User: The target is a DUF4286 family protein from Actinomycetota, and the binder is an antibody Fv, each chain numbered from its own first residue.
Target: MPQAVYVVLTSPASPEREDEYNAWYDDVHLPEVTAVPGVTSARRYRMSEAQGRRFAELPGNHRYVALYHLDADDLAGVLDEIAARVADGRIVMSDALGADPAPVAVVFEAF
Starting antibody: VH: EVQLQQSGPGLVKPSQTLSLTCAISGDSLKKSLVYWNWIRQSPSRGLEWLGRTYLTFYDSNDYAVSVKSRITINPDTSKNQFSLQLNSVTPEDTAVYYCARQRVLMDFWFASIVFDVWGQGTMVTVSS VL: QAVVTQPASVSGSPGQSITISCTGTSSDIRGWKFVSWYQQHPGKAPKLIIYEASKRPSGISYRFSGSKSGNTASLTISGLQAEDEANYYCSSGRQGFSFGGGTKVTVL

Predicted structure:
Amino acid sequence: MPQAVYVVLTSPASPEREDEYNAWYDDVHLPEVTAVPGVTSARRYRMSEAQGRRFAELPGNHRYVALYHLDADDLAGVLDEIAARVADGRIVMSDALGADPAPVAVVFEAF
Amino acid sequence: EVQLQQSGPGLVKPSQTLSLTCAISGDSLKKSLVYWNWIRQSPSRGLEWLGRTYLTFYDSNDYAVSVKSRITINPDTSKNQFSLQLNSVTPEDTAVYYCARQRVLMDFWFASIVFDVWGQGTMVTVSS
Amino acid sequence: QAVVTQPASVSGSPGQSITISCTGTSSDIRGWKFVSWYQQHPGKAPKLIIYEASKRPSGISYRFSGSKSGNTASLTISGLQAEDEANYYCSSGRQGFSFGGGTKVTVL
């Protein structure tokens, strides 16, 4: 079965809402996305100060990333199911999630 | 252009099974980010969602709690149709029944969902 | 399931603006981003006129506008015309979708 990593870069809506954003993401959103069949694990990371100025800025200058490991015959189907569950409320979204700059997402397949 | 054409009897006796069919033209029953729904309307309850089917990655049916014990929605991909069966009907099941397409609309990560195409409606009377 | 409430009727004269409210008591934090409005003339199927609280599908008159604040969504019909006489339903986008009870709009 194809294995992949789904990479999602996000930011809080404002500095004042960062604690709310992290609490929602960690306690509600991450478990709900991980419950989608084909999502095997997930973890969030904050940009490390250890990197200093070694590397270029990310798109949208996001400082948080969620990594979701995917293992499914139909990777596009997993992504579509995530979108469907966001639309129907089984995956809860928060106003504490920043919309501008927009979240950035990409999928990389293992080879 | 997507069209939903309903068929089925308009008169059903109490305790029997109500059966309706929705034929899809201009779209495919097995399509990502699309749900196929049954909704009914009566003067006493207004518009009432009954259930839906979703046939792509994870085939599943969702049913309204009020009818969950009596309802079945059956997709038929070979005929590009989906049906409603409602068992053990009473006069309170008298309504206009609609099939409807529900689409997930993507706007970055803020997906939304709408009933954008409706069948013509079928008046079903439950009476002796 | 979310419960949404609408007034039973609203009336106005031709050329006036009217507003229909849709109020939720739902615990759904996101519910009001996904509010949709449907118009239904007698004997016809409902027709989508507003989605995502304020967006119009192609072919829907600019006289129809939507907004939301807190637990209340609003549909405004400006320049009221006889053909606007219909029932109007709001719906939240949650699984198990709740329709409002409908509002009969009468053009005097």
No laboratory data enter this discussion: the structures and the binding effects are both computed predictions. The starting antibody is the first reference, meaning the best design so far. The first candidate carries heavy-chain R52E, in CDR-H2. Is R52E tolerated without loss of affinity?

Reply: No, affinity is predicted to be lost, so the reference keeps R52. In the reference, heavy-chain R52 forms a salt bridge with the target's D88. The model finds no reliable placement for E52. The likely reason is charge: glutamate is negative, like D88, so attraction gives way to repulsion.

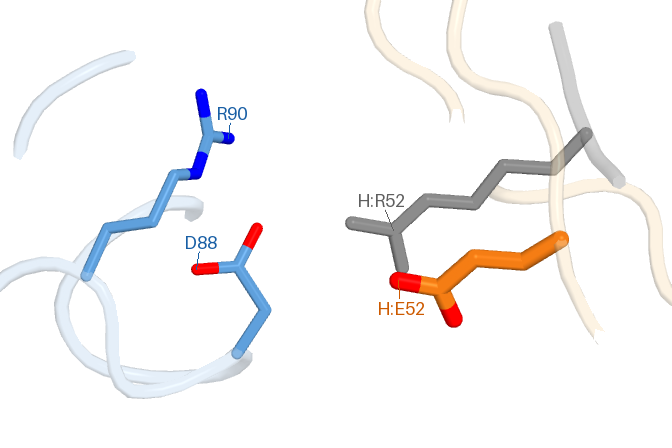
Heavy-chain R52E near target residues D88 and R90, with the old side chain in gray, the new one in orange and the target in blue. These views use one predicted model apiece and draw its polar contacts as dashes; the text counts only contacts that most of the models share.

User: The next candidate changes CDR-H1 with heavy-chain Y35T. How is the thermodynamic favourability of binding affected by Y35T?

Reply: It is predicted to go down, and Y35 stays. Heavy-chain Y35 hydrogen-bonds to the target's D88, while T35 has no dependable modelled position. Threonine also carries a hydroxyl, but it is much smaller, so it probably cannot replace tyrosine's reach.

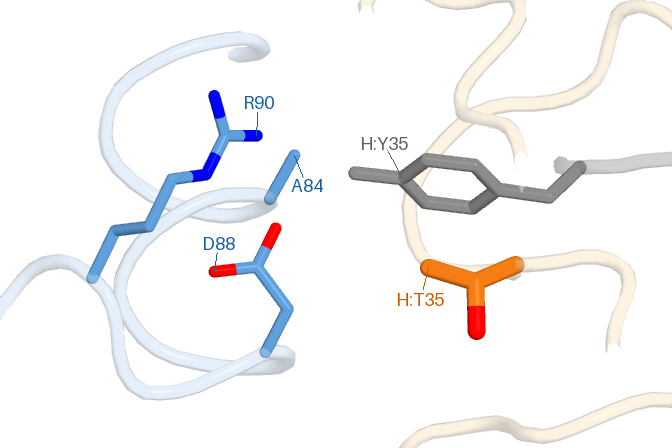
Heavy-chain Y35T near target residues A84, D88 and R90.

User: Now CDR-H3, with heavy-chain A111Q. Does A111Q cost us anything in binding to the target?

Reply: Yes, a loss of binding is predicted, and A111 is kept. That alanine sits against the target's A87, a small nonpolar contact. Q111 is not placed with confidence. A longer, polar side chain probably suits this small, greasy spot poorly.

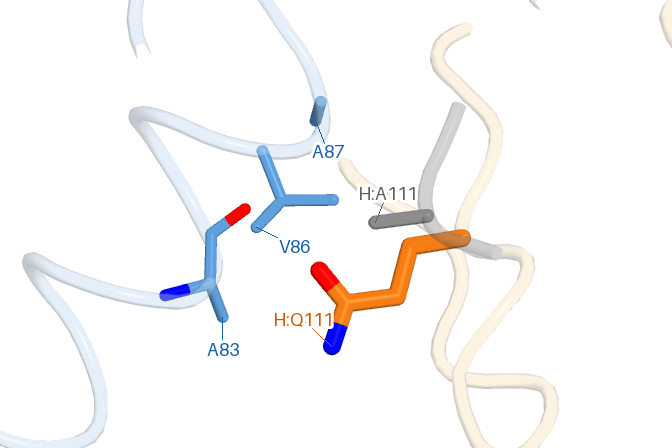
Heavy-chain A111Q near target residues A83, V86 and A87.

User: Two positions along in CDR-H3 is heavy-chain I113V. Is the I113V variant predicted to be the better binder here?

Reply: No, it is predicted worse, so I113 remains. Heavy-chain I113 also rests on the target's A87, and the model is unsure where V113 goes. Valine is just as nonpolar but one carbon smaller, so the likely problem is lost contact surface.

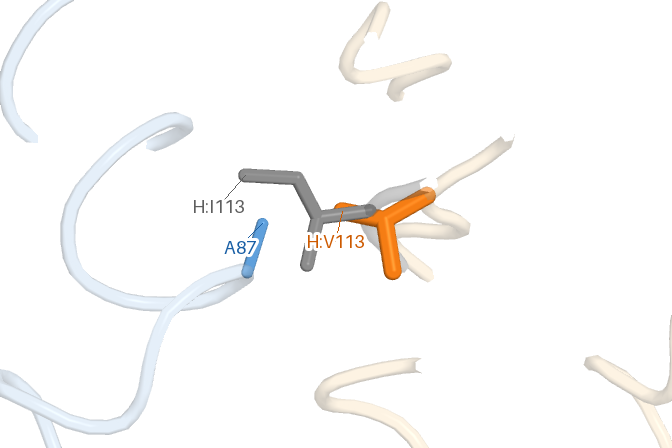
Heavy-chain I113V near target residue A87.

User: Back to CDR-H2 for heavy-chain F57L. Is F57L tolerated without loss of affinity?

Reply: Yes, it is predicted to be tolerated with affinity about unchanged. With no gain, the reference keeps F57. Heavy-chain F57 lies against the target's G77 and V78, whereas L57 makes only slight contact with V78. Elsewhere, heavy-chain F110 loses its contact with the target's L97. The contacts look poorer, yet the prediction hardly moves, and they don't explain why.

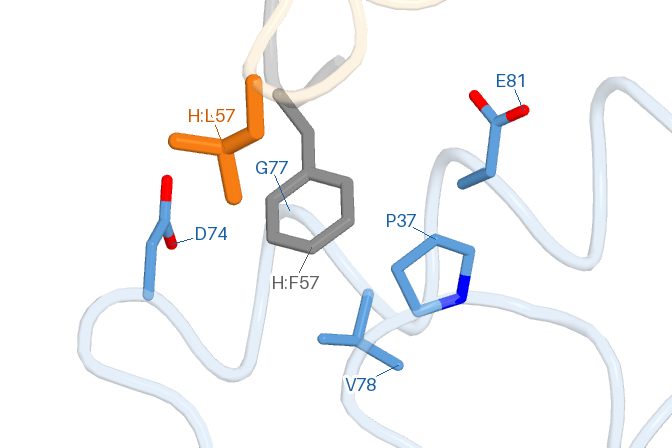
Heavy-chain F57L near target residues P37, D74, G77, V78 and E81.

User: The next candidate trades one aromatic for another in CDR-H3: heavy-chain W109F. How is the thermodynamic favourability of binding affected by W109F?

Reply: It is predicted to be essentially unaffected, and W109 stays in the reference. Heavy-chain W109 touches the target's Y6, P103 and A105; F109 touches V8, M93 and P103 instead. Heavy-chain V104 loses its contact with the target's A84. Phenylalanine is smaller but still aromatic and nonpolar, which may be why one set of contacts can stand in for the other.

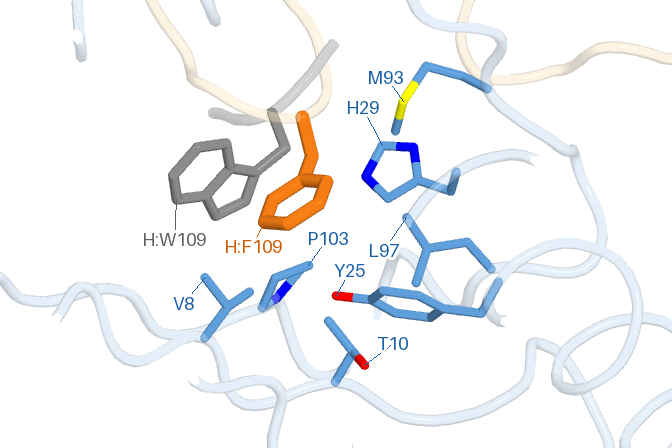
Heavy-chain W109F near target residues V8, T10, Y25, H29, M93, L97 and P103.

User: Heavy-chain position 111 again, this time with a nonpolar residue: A111I. Does A111I cost us anything in binding to the target?

Reply: Yes, binding is predicted to be lost, and A111 stays. The alanine's contact with the target's A87 is not replaced by any trustworthy placement of I111. Isoleucine is nonpolar, so polarity cannot be the whole story with A111Q. Both replacements are larger than alanine, which points to size.

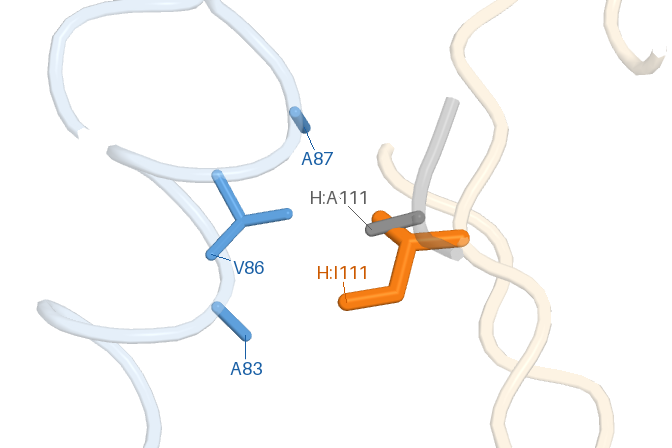
Heavy-chain A111I near target residues A83, V86 and A87.

User: In CDR-H1, the next mutation is heavy-chain S32G. Is the S32G variant predicted to be the better binder here?

Reply: No, it is predicted worse, and S32 is retained. Heavy-chain S32 hydrogen-bonds to the target's D80 and lies against it. Glycine has no side chain to offer that acidic residue, which probably accounts for the loss; the model gives G32 no settled position.

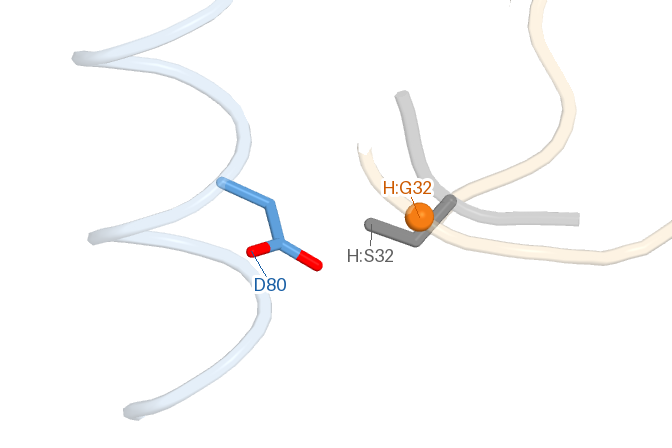
Heavy-chain S32G near target residue D80.

User: Return to CDR-H2 with heavy-chain F57M. Is F57M tolerated without loss of affinity?

Reply: Yes, and affinity is even predicted to improve, so M57 enters the reference. The old F57 contacts the target's G77 and V78; M57 contacts D74 and G77. Nearby, heavy-chain Y58 gains a hydrogen bond to the backbone of the target's P37. Methionine's long, flexible, nonpolar side chain may settle here more easily than phenylalanine's rigid ring.

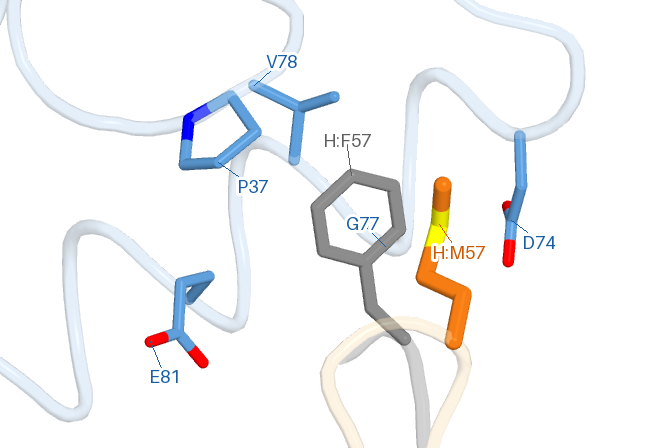
Heavy-chain F57M near target residues P37, D74, G77, V78 and E81.

User: With M57 in place, the next candidate adds heavy-chain W109Y in CDR-H3. How is the thermodynamic favourability of binding affected by W109Y?

Reply: It is predicted to go up, and Y109 joins the reference. In this background W109 touches the target's Y6, V8 and P103. Y109 keeps all three, adds H29 and M93, and hydrogen-bonds to H29. Heavy-chain F110 also gains the target's P103, and A111 gains V86. Tyrosine's hydroxyl is a plausible advantage, since phenylalanine only matched tryptophan in the earlier background.

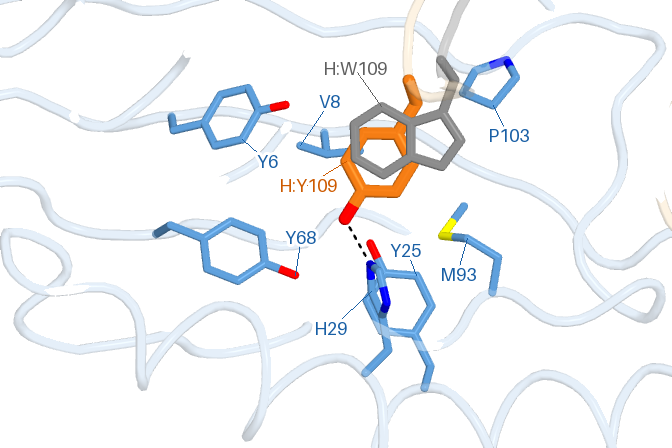
Heavy-chain W109Y near target residues Y6, V8, Y25, H29, Y68, M93 and P103.

User: The reference now has M57 and Y109. Next is heavy-chain I113L in CDR-H3. Does I113L cost us anything in binding to the target?

Reply: No, it is predicted to gain binding, and L113 is carried forward. I113 contacts the target's A87; L113 keeps that and adds D88. Leucine matches isoleucine in size but branches differently, so shape may matter. The contacts give a mixed account, though: heavy-chain R52 loses its salt bridge with D88, M57 its contact with D74, and Y58 its hydrogen bond to P37.

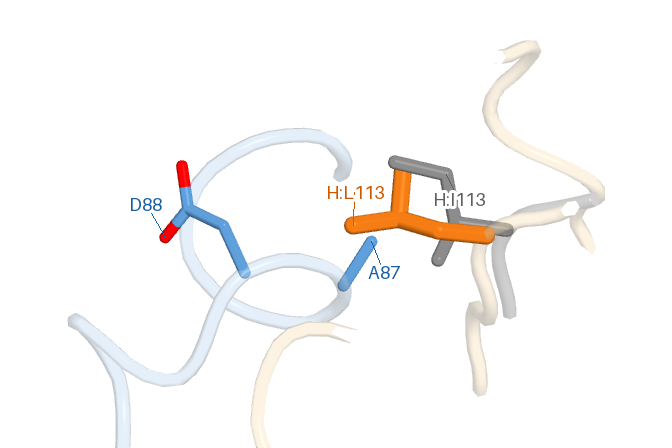
Heavy-chain I113L near target residues A87 and D88.

User: Now a charged residue in CDR-H1: heavy-chain S32R. Is the S32R variant predicted to be the better binder here?

Reply: No, it is predicted comparable, so S32 stays. S32 hydrogen-bonds to the target's D80, while R32 forms salt bridges with D74 and D80. Heavy-chain Y58 also gains a hydrogen bond to the backbone of P37 and a contact with E81. Opposite charges suit each other, but these added contacts bring no predicted gain, and the model doesn't show why.

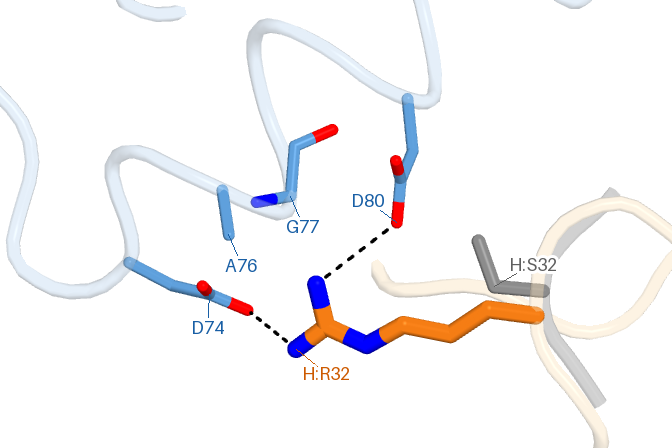
Heavy-chain S32R near target residues D74, A76, G77 and D80.

User: In CDR-H2, the next mutation is heavy-chain S60Y. Is S60Y tolerated without loss of affinity?

Reply: Yes, and affinity is predicted to improve, so Y60 enters the reference. S60 only grazes the target's R90, whereas Y60 rests against both D88 and R90. Light-chain R94 also gains a salt bridge with the target's D95. The larger side chain probably helps by covering more of the target.

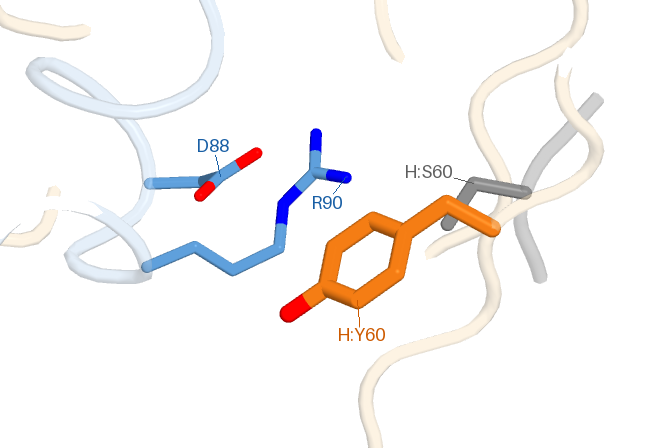
Heavy-chain S60Y near target residues D88 and R90.

User: Does the new residue have to be tyrosine? The next candidate has heavy-chain Y60L. How is the thermodynamic favourability of binding affected by Y60L?

Reply: It is predicted to go down, and Y60 stays. L60 still touches the target's R90 but loses D88, and heavy-chain R52 loses its contact with D88 too. Heavy-chain S32 gains contact with D80, evidently not enough to compensate. Leucine is smaller and lacks a polar group, so it probably suits this charged patch less well.

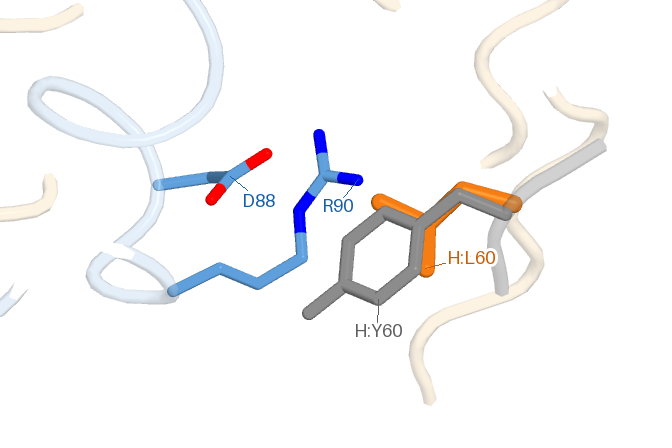
Heavy-chain Y60L near target residues D88 and R90.

User: On the light chain, consider R30G in CDR-L1. Does R30G cost us anything in binding to the target?

Reply: No real cost is predicted; binding holds about level, and the reference keeps R30. Light-chain R30 has no steady contact with the target, and G30 only brushes D95. Light-chain R94 swaps its salt bridge with D95 for contact with M93. Since R30 contributes little contact, its removal plausibly matters little.

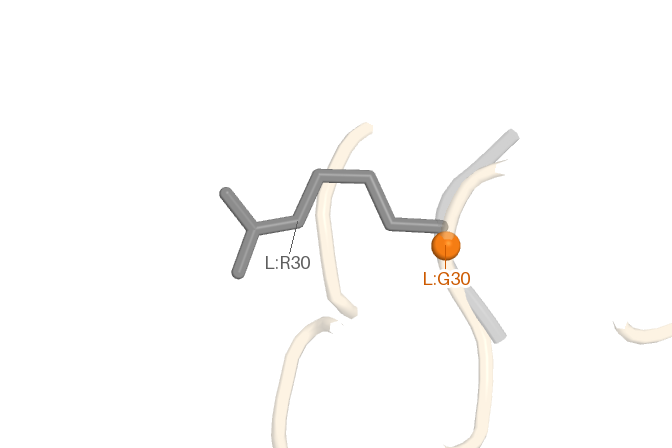
Light-chain R30G, with the old binder laid onto the new pose and no target residue close enough to be drawn.

User: Which design stands at the end?

Reply: The reference with heavy-chain F57M, W109Y, I113L and S60Y, predicted to bind far better than the starting antibody. Whether it really binds is unknown.
Final antibody: VH: EVQLQQSGPGLVKPSQTLSLTCAISGDSLKKSLVYWNWIRQSPSRGLEWLGRTYLTMYDYNDYAVSVKSRITINPDTSKNQFSLQLNSVTPEDTAVYYCARQRVLMDFYFASLVFDVWGQGTMVTVSS VL: QAVVTQPASVSGSPGQSITISCTGTSSDIRGWKFVSWYQQHPGKAPKLIIYEASKRPSGISYRFSGSKSGNTASLTISGLQAEDEANYYCSSGRQGFSFGGGTKVTVL

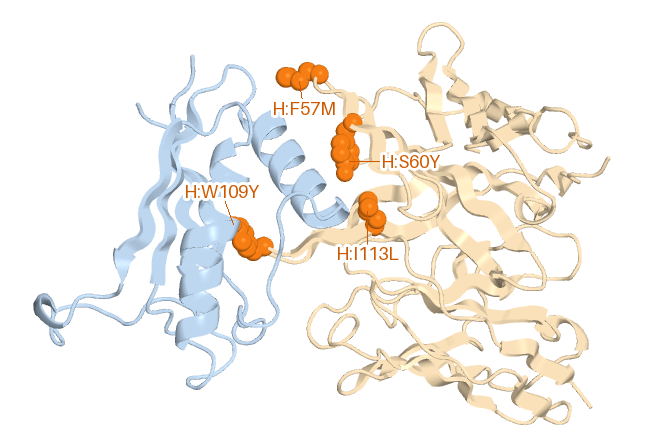
The whole final complex, with the target in pale blue, the binder in pale orange and the side chains that differ from the start as orange spheres.

User: So what does this target want from a binder?

Reply: The predictions favor a heavy chain that handles two kinds of surface. Around the target's acidic D80 and D88, they favor polar or positive partners: S32, Y35 and R52. Avoid a negative charge at 52, a bare glycine at 32 or a short threonine at 35. Arginine at 32 is acceptable but brings no predicted gain. At 60, beside D88 and R90, a large side chain with some polarity is favored: tyrosine beats both serine and leucine.

Against the nonpolar surface, fit matters. Position 111 favors small alanine, next to A87. Position 113 favors leucine over isoleucine, and valine falls short. Position 109 accepts several aromatics, with tyrosine favored beside H29. Position 57 favors methionine, while leucine only equals phenylalanine. These comparisons come from different backgrounds, so rankings across them are tentative. The lasting caution is that more contacts do not always mean better predicted binding, as S32R and I113L show from opposite sides.